User: The target is a bacterial DUF2200 family protein: MAGHRIFGTPFASIYPHYVAKAERKGQRREDVDLVVCWLTGYDAAGLERALTTEVDLETFFAEAPAVTPYATQITGLICGVRVEEVEDPLMQQIRWMDKLVDEVARGKKLGSVLRGDDVDAARVRAGLPAGTPSVGSRA
The starting minibinder is: GLKFDYEAVLAEAKDDFGLNDKEMAKFKEFVENYPEKQGMTPKTAEDRMMVFMEAVIDYAKILLAAQ

A model of the two together, with the target as the first chain:
Amino acid sequence: MAGHRIFGTPFASIYPHYVAKAERKGQRREDVDLVVCWLTGYDAAGLERALTTEVDLETFFAEAPAVTPYATQITGLICGVRVEEVEDPLMQQIRWMDKLVDEVARGKKLGSVLRGDDVDAARVRAGLPAGTPSVGSRA
Amino acid sequence: GLKFDYEAVLAEAKDDFGLNDKEMAKFKEFVENYPEKQGMTPKTAEDRMMVFMEAVIDYAKILLAAQ
Repeated sequence: MAGHRIFGTPFASIYPHYVAKAERKGQRREDVDLVVCWLTGYDAAGLERALTTEVDLETFFAEAPAVTPYATQITGLICGVRVEEVEDPLMQQIRWMDKLVDEVARGKKLGSVLRGDDVDAARVRAGLPAGTPSVGSRA
Repeated sequence: GLKFDYEAVLAEAKDDFGLNDKEMAKFKEFVENYPEKQGMTPKTAEDRMMVFMEAVIDYAKILLAAQ
């Protein structure tokens, strides 16, 4: 099924689900924003524009300023499939985003979620507030 | 190739939505009827993953609208 219907789904339709998933498990919305911005190169303003204009997922990823060079290190199971085995490039980008949000929701250390990238630098690039240590320290 | 683990995705969705067993039964019925309701005939693991993702997004909208 090339040209899957999900590609025409607004990012704004998915984002509240991501936030609800993370917050239900005690995690913060800004950490959801962090991983989305880190993956795509959007900053906070770009993310806000994607939400308010209701850009679809195809456009959201096509217009992403800079997909992280760490993206190929995003591996493992999400929604019953291994992310690294997804063949369609756009579907894989969507699954990368799903996987990172799932890891945030599960409370994984952000340094690990960003595959060893610099978390503080990622927050600065995205224009996001400095992080607060999670319960039980980041180490 | 790509493999799709249906029982795993049901368990993930239960956790993602915070569903109890009664609510989970309703979600499962929604997902199982989704391909026919949408006129879809998934044939590959990737198709089934896609159908499930679409169903989850639609169900999330239903849950959020009910709040």
Where do they meet?

Model: All structures and binding effects here are computed; none are measured. The site spans target helices bearing R5, H17, K21, R24 and K25, plus a loop around C79. Binder helix 1 meets that loop and pairs its D15 and D16 with the lysines, while helix 3 lies along target R5, I6, I14, P16 and H17.

User: The start is our first incumbent, the best design so far. Is D47I an upgrade for binding?

Model: No, it's a large predicted downgrade. Binder D47, in helix 3, has no steady target partner, yet with isoleucine no reliable binding pose emerges. The contacts don't explain this.

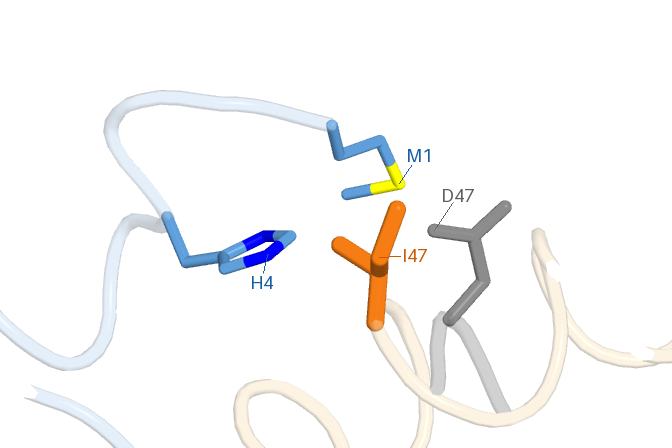
D47I is overlaid on the earlier pose, with the old side chain gray, the new one orange, and target M1 and H4 blue. Dashes in these pictures mark polar contacts in a single prediction; the description keeps to bonds found in a majority of the models.

User: Classify the effect of F4D/L64F on binding: increased, decreased or unchanged?

Model: Greatly decreased, in the prediction. Binder loop residue F4 grazes target C79, G80 and V81, while L64 in helix 3 rests on target P16. The variant cannot be placed confidently. Charging a hydrophobic position or crowding the proline could be responsible; this trial doesn't separate them.

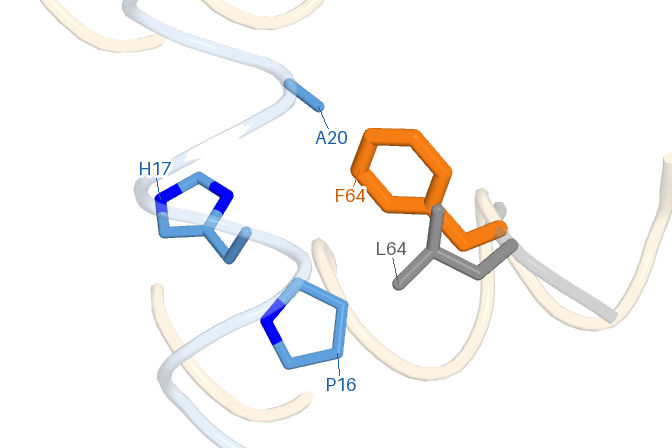
L64F is overlaid on the earlier pose beside target P16, H17 and A20.

User: Which direction does affinity move with E12Q/A60S?

Model: Upward, as predicted by the model, making this the incumbent. In helix 1, binder E12 hydrogen-bonds to the backbone of target C79; Q12 bonds to target D102 instead, a carboxylate that plausibly prefers an amide to another acid. In helix 3, S60 keeps alanine's packing against target H17 and adds a hydrogen bond to it. Either mutation, or both, may supply the gain.

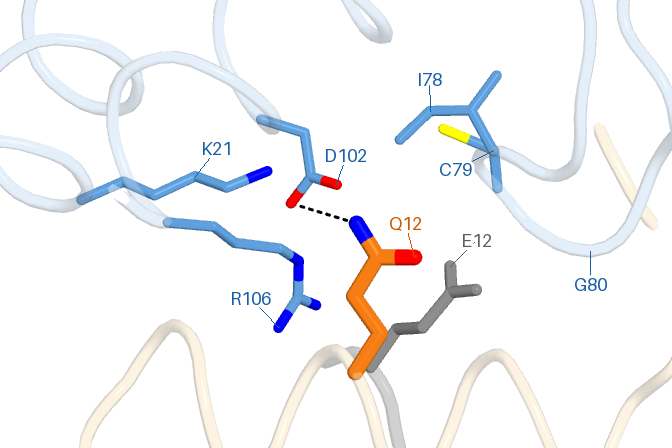
E12Q appears with target C79, D102 and their neighbours.

User: Is D47V an upgrade over this incumbent?

Model: No, it's a steep computed downgrade. Binder D47 now touches target M1, whereas the valine variant has no dependable pose. Valine, like isoleucine, is hydrophobic and branches near the backbone, which may unsettle this part of helix 3.

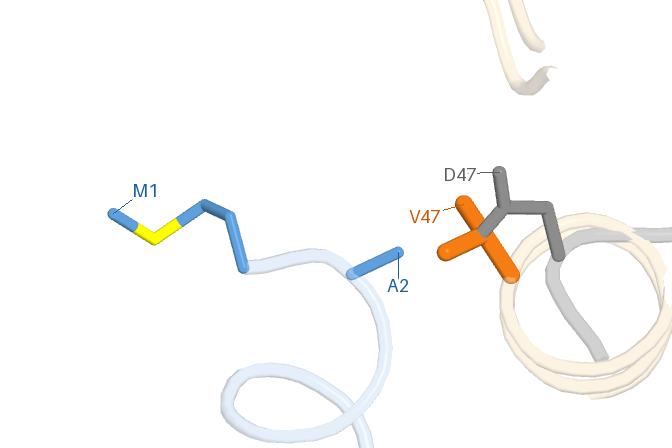
D47V appears with target M1 and A2.

User: How would you classify binding with D47F/L64W?

Model: Predicted to be sharply decreased. Binder D47 and L64 lie against target M1 and P16, respectively; with aromatic rings at both positions, placement becomes uncertain. Losing the aspartate might suffice, given the single mutations there, so tryptophan's share is unknown.

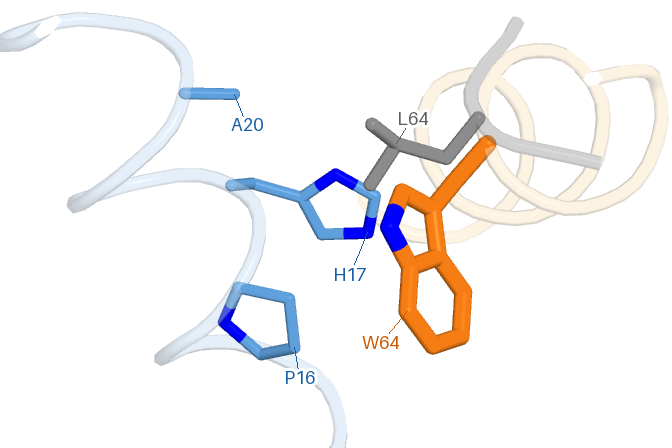
L64W appears with target P16, H17 and A20.

User: Which way does affinity go with D5L/L64K?

Model: Far downward, as modelled. Binder loop residue D5 shares a backbone hydrogen bond with target G80, and L64 covers target P16. The variant finds no convincing pose. Leucine might reshape the loop, or lysine might suit the nonpolar proline poorly.

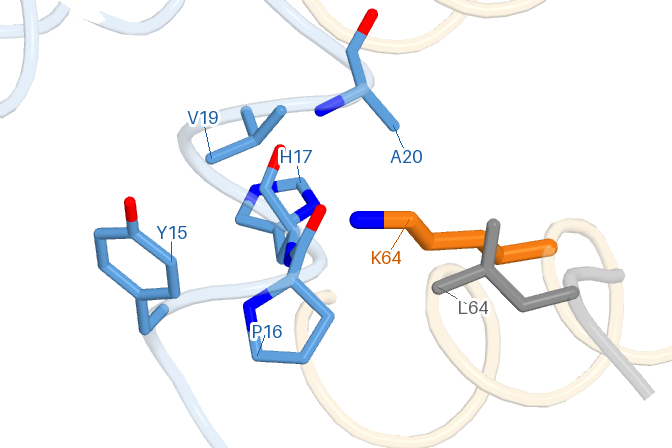
L64K is overlaid on the earlier pose near target P16, H17 and A20.

User: Is D16Y an upgrade?

Model: No, predicted binding is much weaker. Binder D16, in helix 1, packs against target K21, forms a salt bridge with it and has a backbone hydrogen bond with target R24. Tyrosine leaves the complex unresolved. A compact acid seems valuable here, despite the like charge of target D102 nearby.

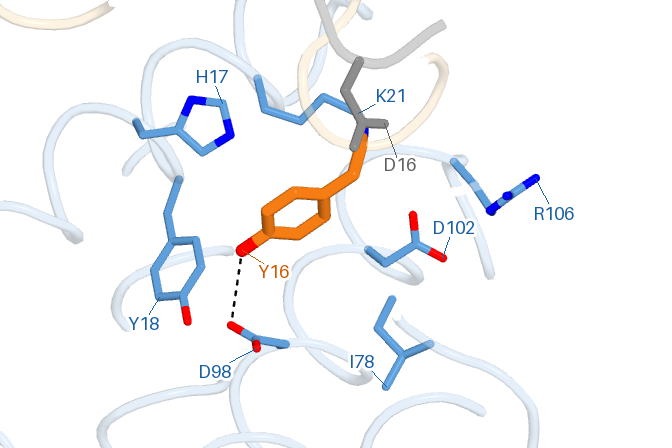
D16Y appears with target H17, K21, D102 and R106.

User: Is binding increased, decreased or unchanged with D16W/M49W?

Model: Decreased, by a wide computed margin. The mutations remove binder D16's charge beside target K21 and enlarge M49, which sits in helix 3 against target V81 and M91. No trustworthy pose results. Losing the salt bridge could be enough, so this says little about M49W alone.

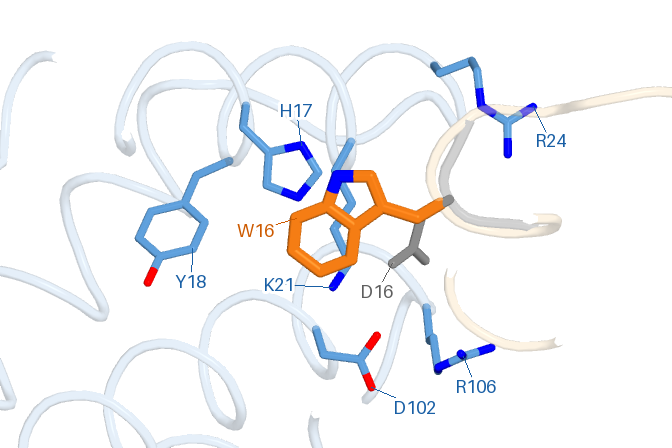
D16W is overlaid on the earlier pose among target K21, R24 and D102.

User: Where does affinity move with D15W/E46H?

Model: Steeply downward, in the prediction. Binder D15 in helix 1 has a salt bridge to target K25 and a backbone hydrogen bond with target R24; E46 in helix 3 packs and hydrogen-bonds with target H4. The variant's placement is unreliable. Removing acids probably suits this basic surface poorly, though neither mutation is isolated.

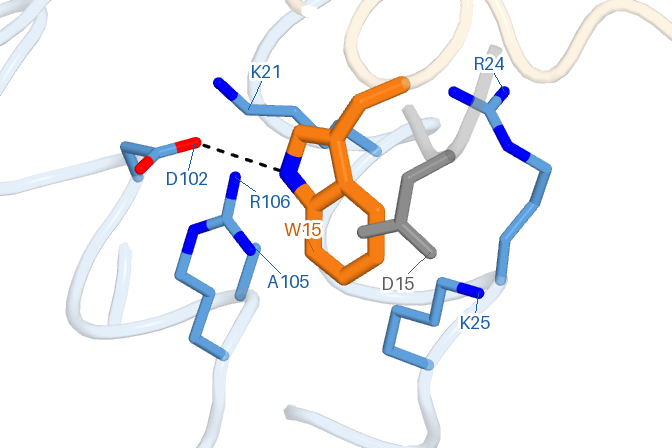
D15W appears with target R24, K25 and R106.

User: Does F17T upgrade the incumbent?

Model: No, it's a major predicted downgrade. Binder F17, in helix 1, leans against target H17, and the threonine variant has no clear docking position. Threonine is probably too small to replace the ring's packing surface.

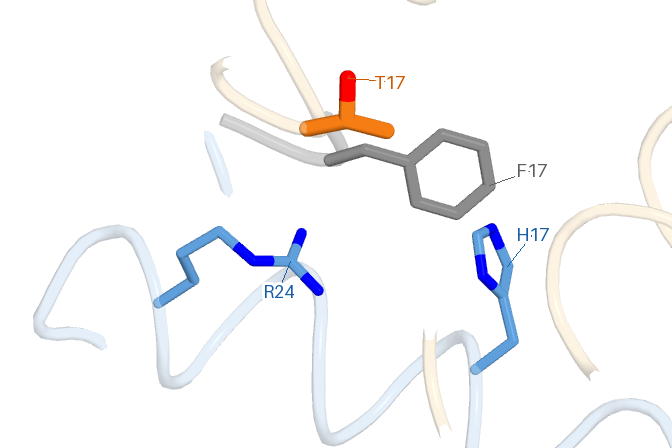
F17T appears with target H17 and R24.

User: Classify the effect of E54D on binding.

Model: Decreased, as computed. Binder E54, in helix 3, lies against target R5 and forms a salt bridge with it. D54 only brushes target R5 and I6, and binder M50 loses its contact with I6. The charge is the same but the side chain is one carbon shorter, so reach appears to matter.

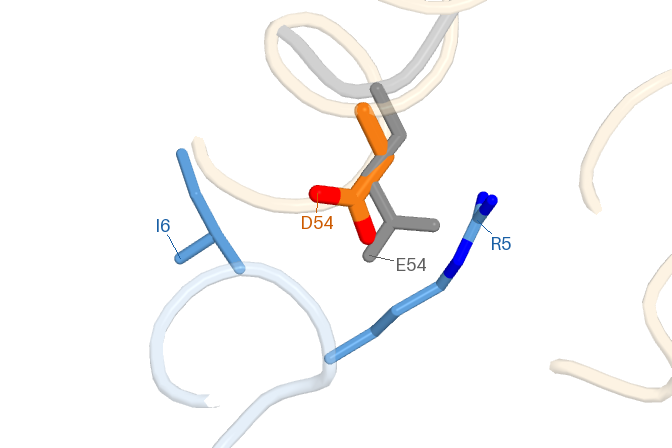
E54D appears with target R5 and I6.

User: Which direction does affinity take with D16Q/G18Q?

Model: Far downward, by prediction. Binder D16 pairs with target K21, while G18, in the loop after helix 1, scarcely meets target R24. With two glutamines, no pose is credible. Glutamine can hydrogen-bond but cannot form a salt bridge, which again suggests D16's charge matters, although G18Q may contribute.

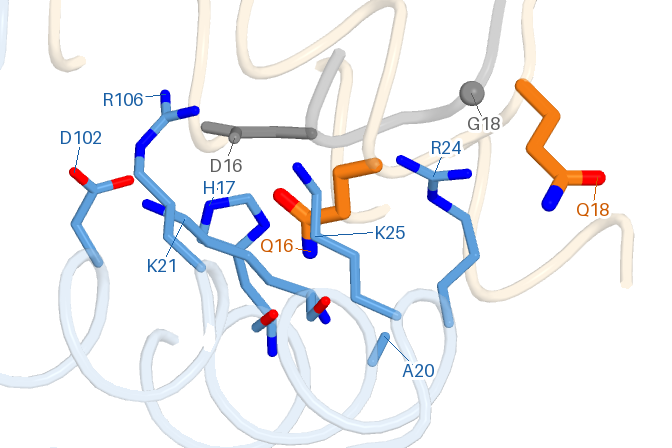
D16Q/G18Q is overlaid on the earlier pose near target K21, R24 and K25.

User: Is G18E an upgrade?

Model: Yes, it's a predicted upgrade, and it joins E12Q/A60S in the incumbent. Where glycine only skims target R24, binder E18 packs against it and forms a salt bridge with target K25. Binder D15 also gains a backbone hydrogen bond with K25. A long acidic side chain seems well matched to these basic neighbours.

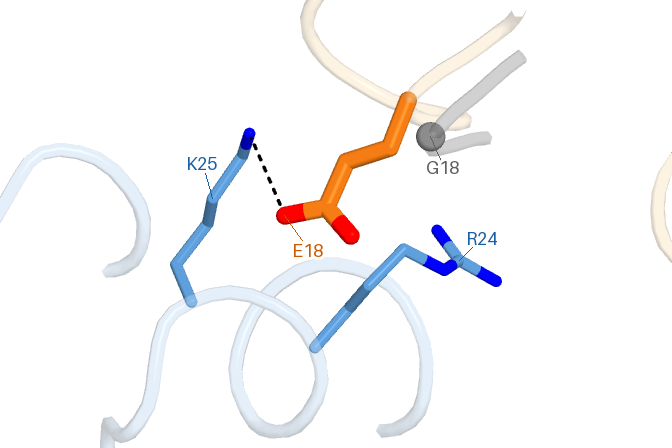
G18E appears with target R24 and K25.

User: How do you classify binding with D16G/M53Q?

Model: Heavily decreased, in the model. Binder D16 engages target K21 and R24, and M53 in helix 3 nestles against target I6, C79 and R95. The variant has no settled pose. Glycine removes the acid and may loosen helix 1, while glutamine makes a packing position polar; either could hurt.

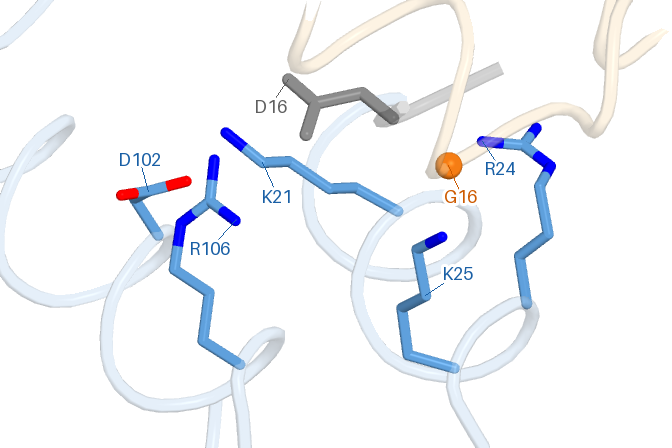
D16G is overlaid on the earlier pose beside target K21, R24 and D102.

User: Which way does M50D move affinity?

Model: Upward, in the prediction, so M50D is carried into the incumbent. Binder M50, in helix 3, contacts target H4 and M91. D50 gives up M91 but keeps H4 and hydrogen-bonds to it. Elsewhere, binder Q12 gains packing on target C79, while binder L2 loses target E85 and V86, and binder F4 loses target G80. A polar partner may suit the histidine, though these wider shifts blur the cause.

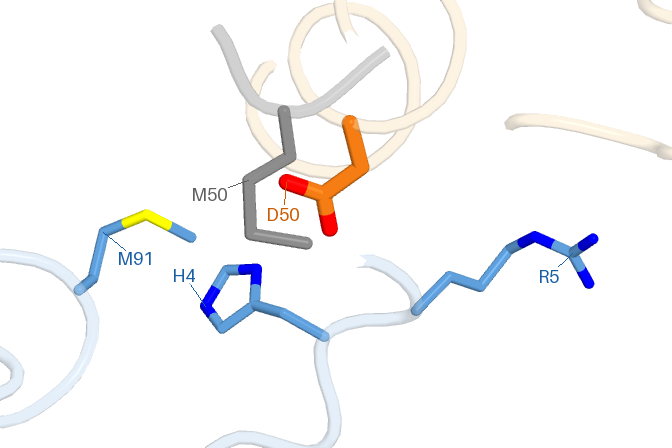
M50D appears with target H4, R5 and M91.

User: Is E18G an upgrade over that incumbent?

Model: No, it's a computed downgrade. Restoring glycine to the binder loop exchanges packing on target R24 and the salt bridge to target K25 for a faint touch on R24. Binder D15 loses its backbone hydrogen bond with K25, and binder L64 loses target A20. This supports glutamate's value with D50 present too.

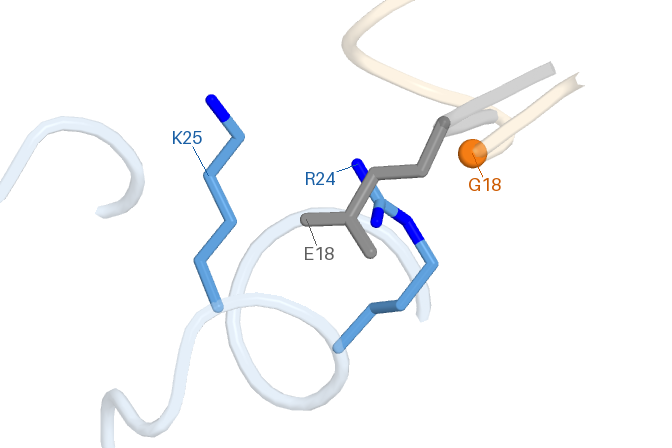
E18G appears with target R24 and K25.

User: Classify the effect of V9L/F17Y on binding.

Model: Strongly decreased, as modelled. In helix 1, binder V9 sits against target C79, and F17 against target H17. Although both mutations are conservative, the variant cannot be docked with confidence. One or both sites may have little room for extra atoms.

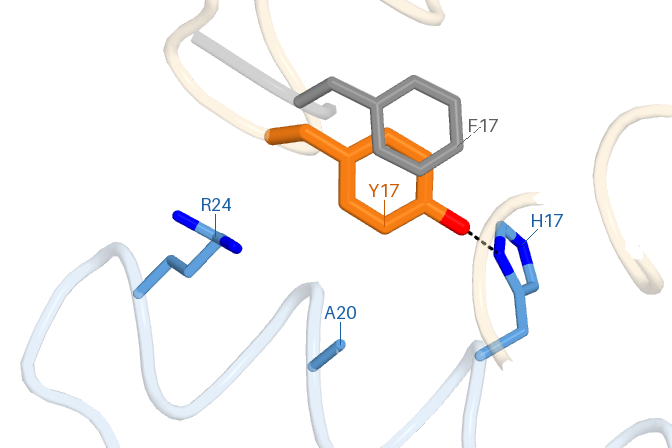
F17Y appears with target H17, A20 and R24.

User: Which design ranks highest overall?

Model: The one carrying E12Q/G18E/M50D/A60S. Its predicted binding is far better than the start's, and its interface is modelled with confidence.
Its sequence is: GLKFDYEAVLAQAKDDFELNDKEMAKFKEFVENYPEKQGMTPKTAEDRMDVFMEAVIDYSKILLAAQ

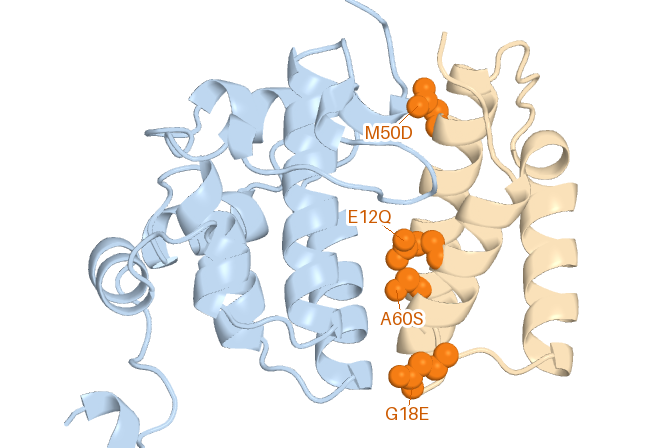
The whole final complex shows the target in pale blue and the binder in pale orange, with side chains that differ from the start as orange spheres.

User: What does this target want from a binder?

Model: The predictions favor acids facing its basic residues: binder D16 at target K21, D15 at K25 and R106, E18 at R24 and K25, and E54, with glutamate's full reach, at R5. They also favor hydrogen-bonding partners: binder D50 for target H4 and, assessed only as a pair, Q12 for target D102 and S60 for target H17. Nonpolar packing completes the favored interface, with binder F17 on target H17, V9 on C79, and L64 on P16 and A20.

They disfavor shortening binder E54, putting threonine at 17 and returning to glycine at 18. Every variant replacing binder D16 or D47 fares much worse, even though D47 makes little contact with the target. Aromatics or lysine at 64, and larger residues at 9 and 17, also call for caution, but that evidence comes only from paired mutations.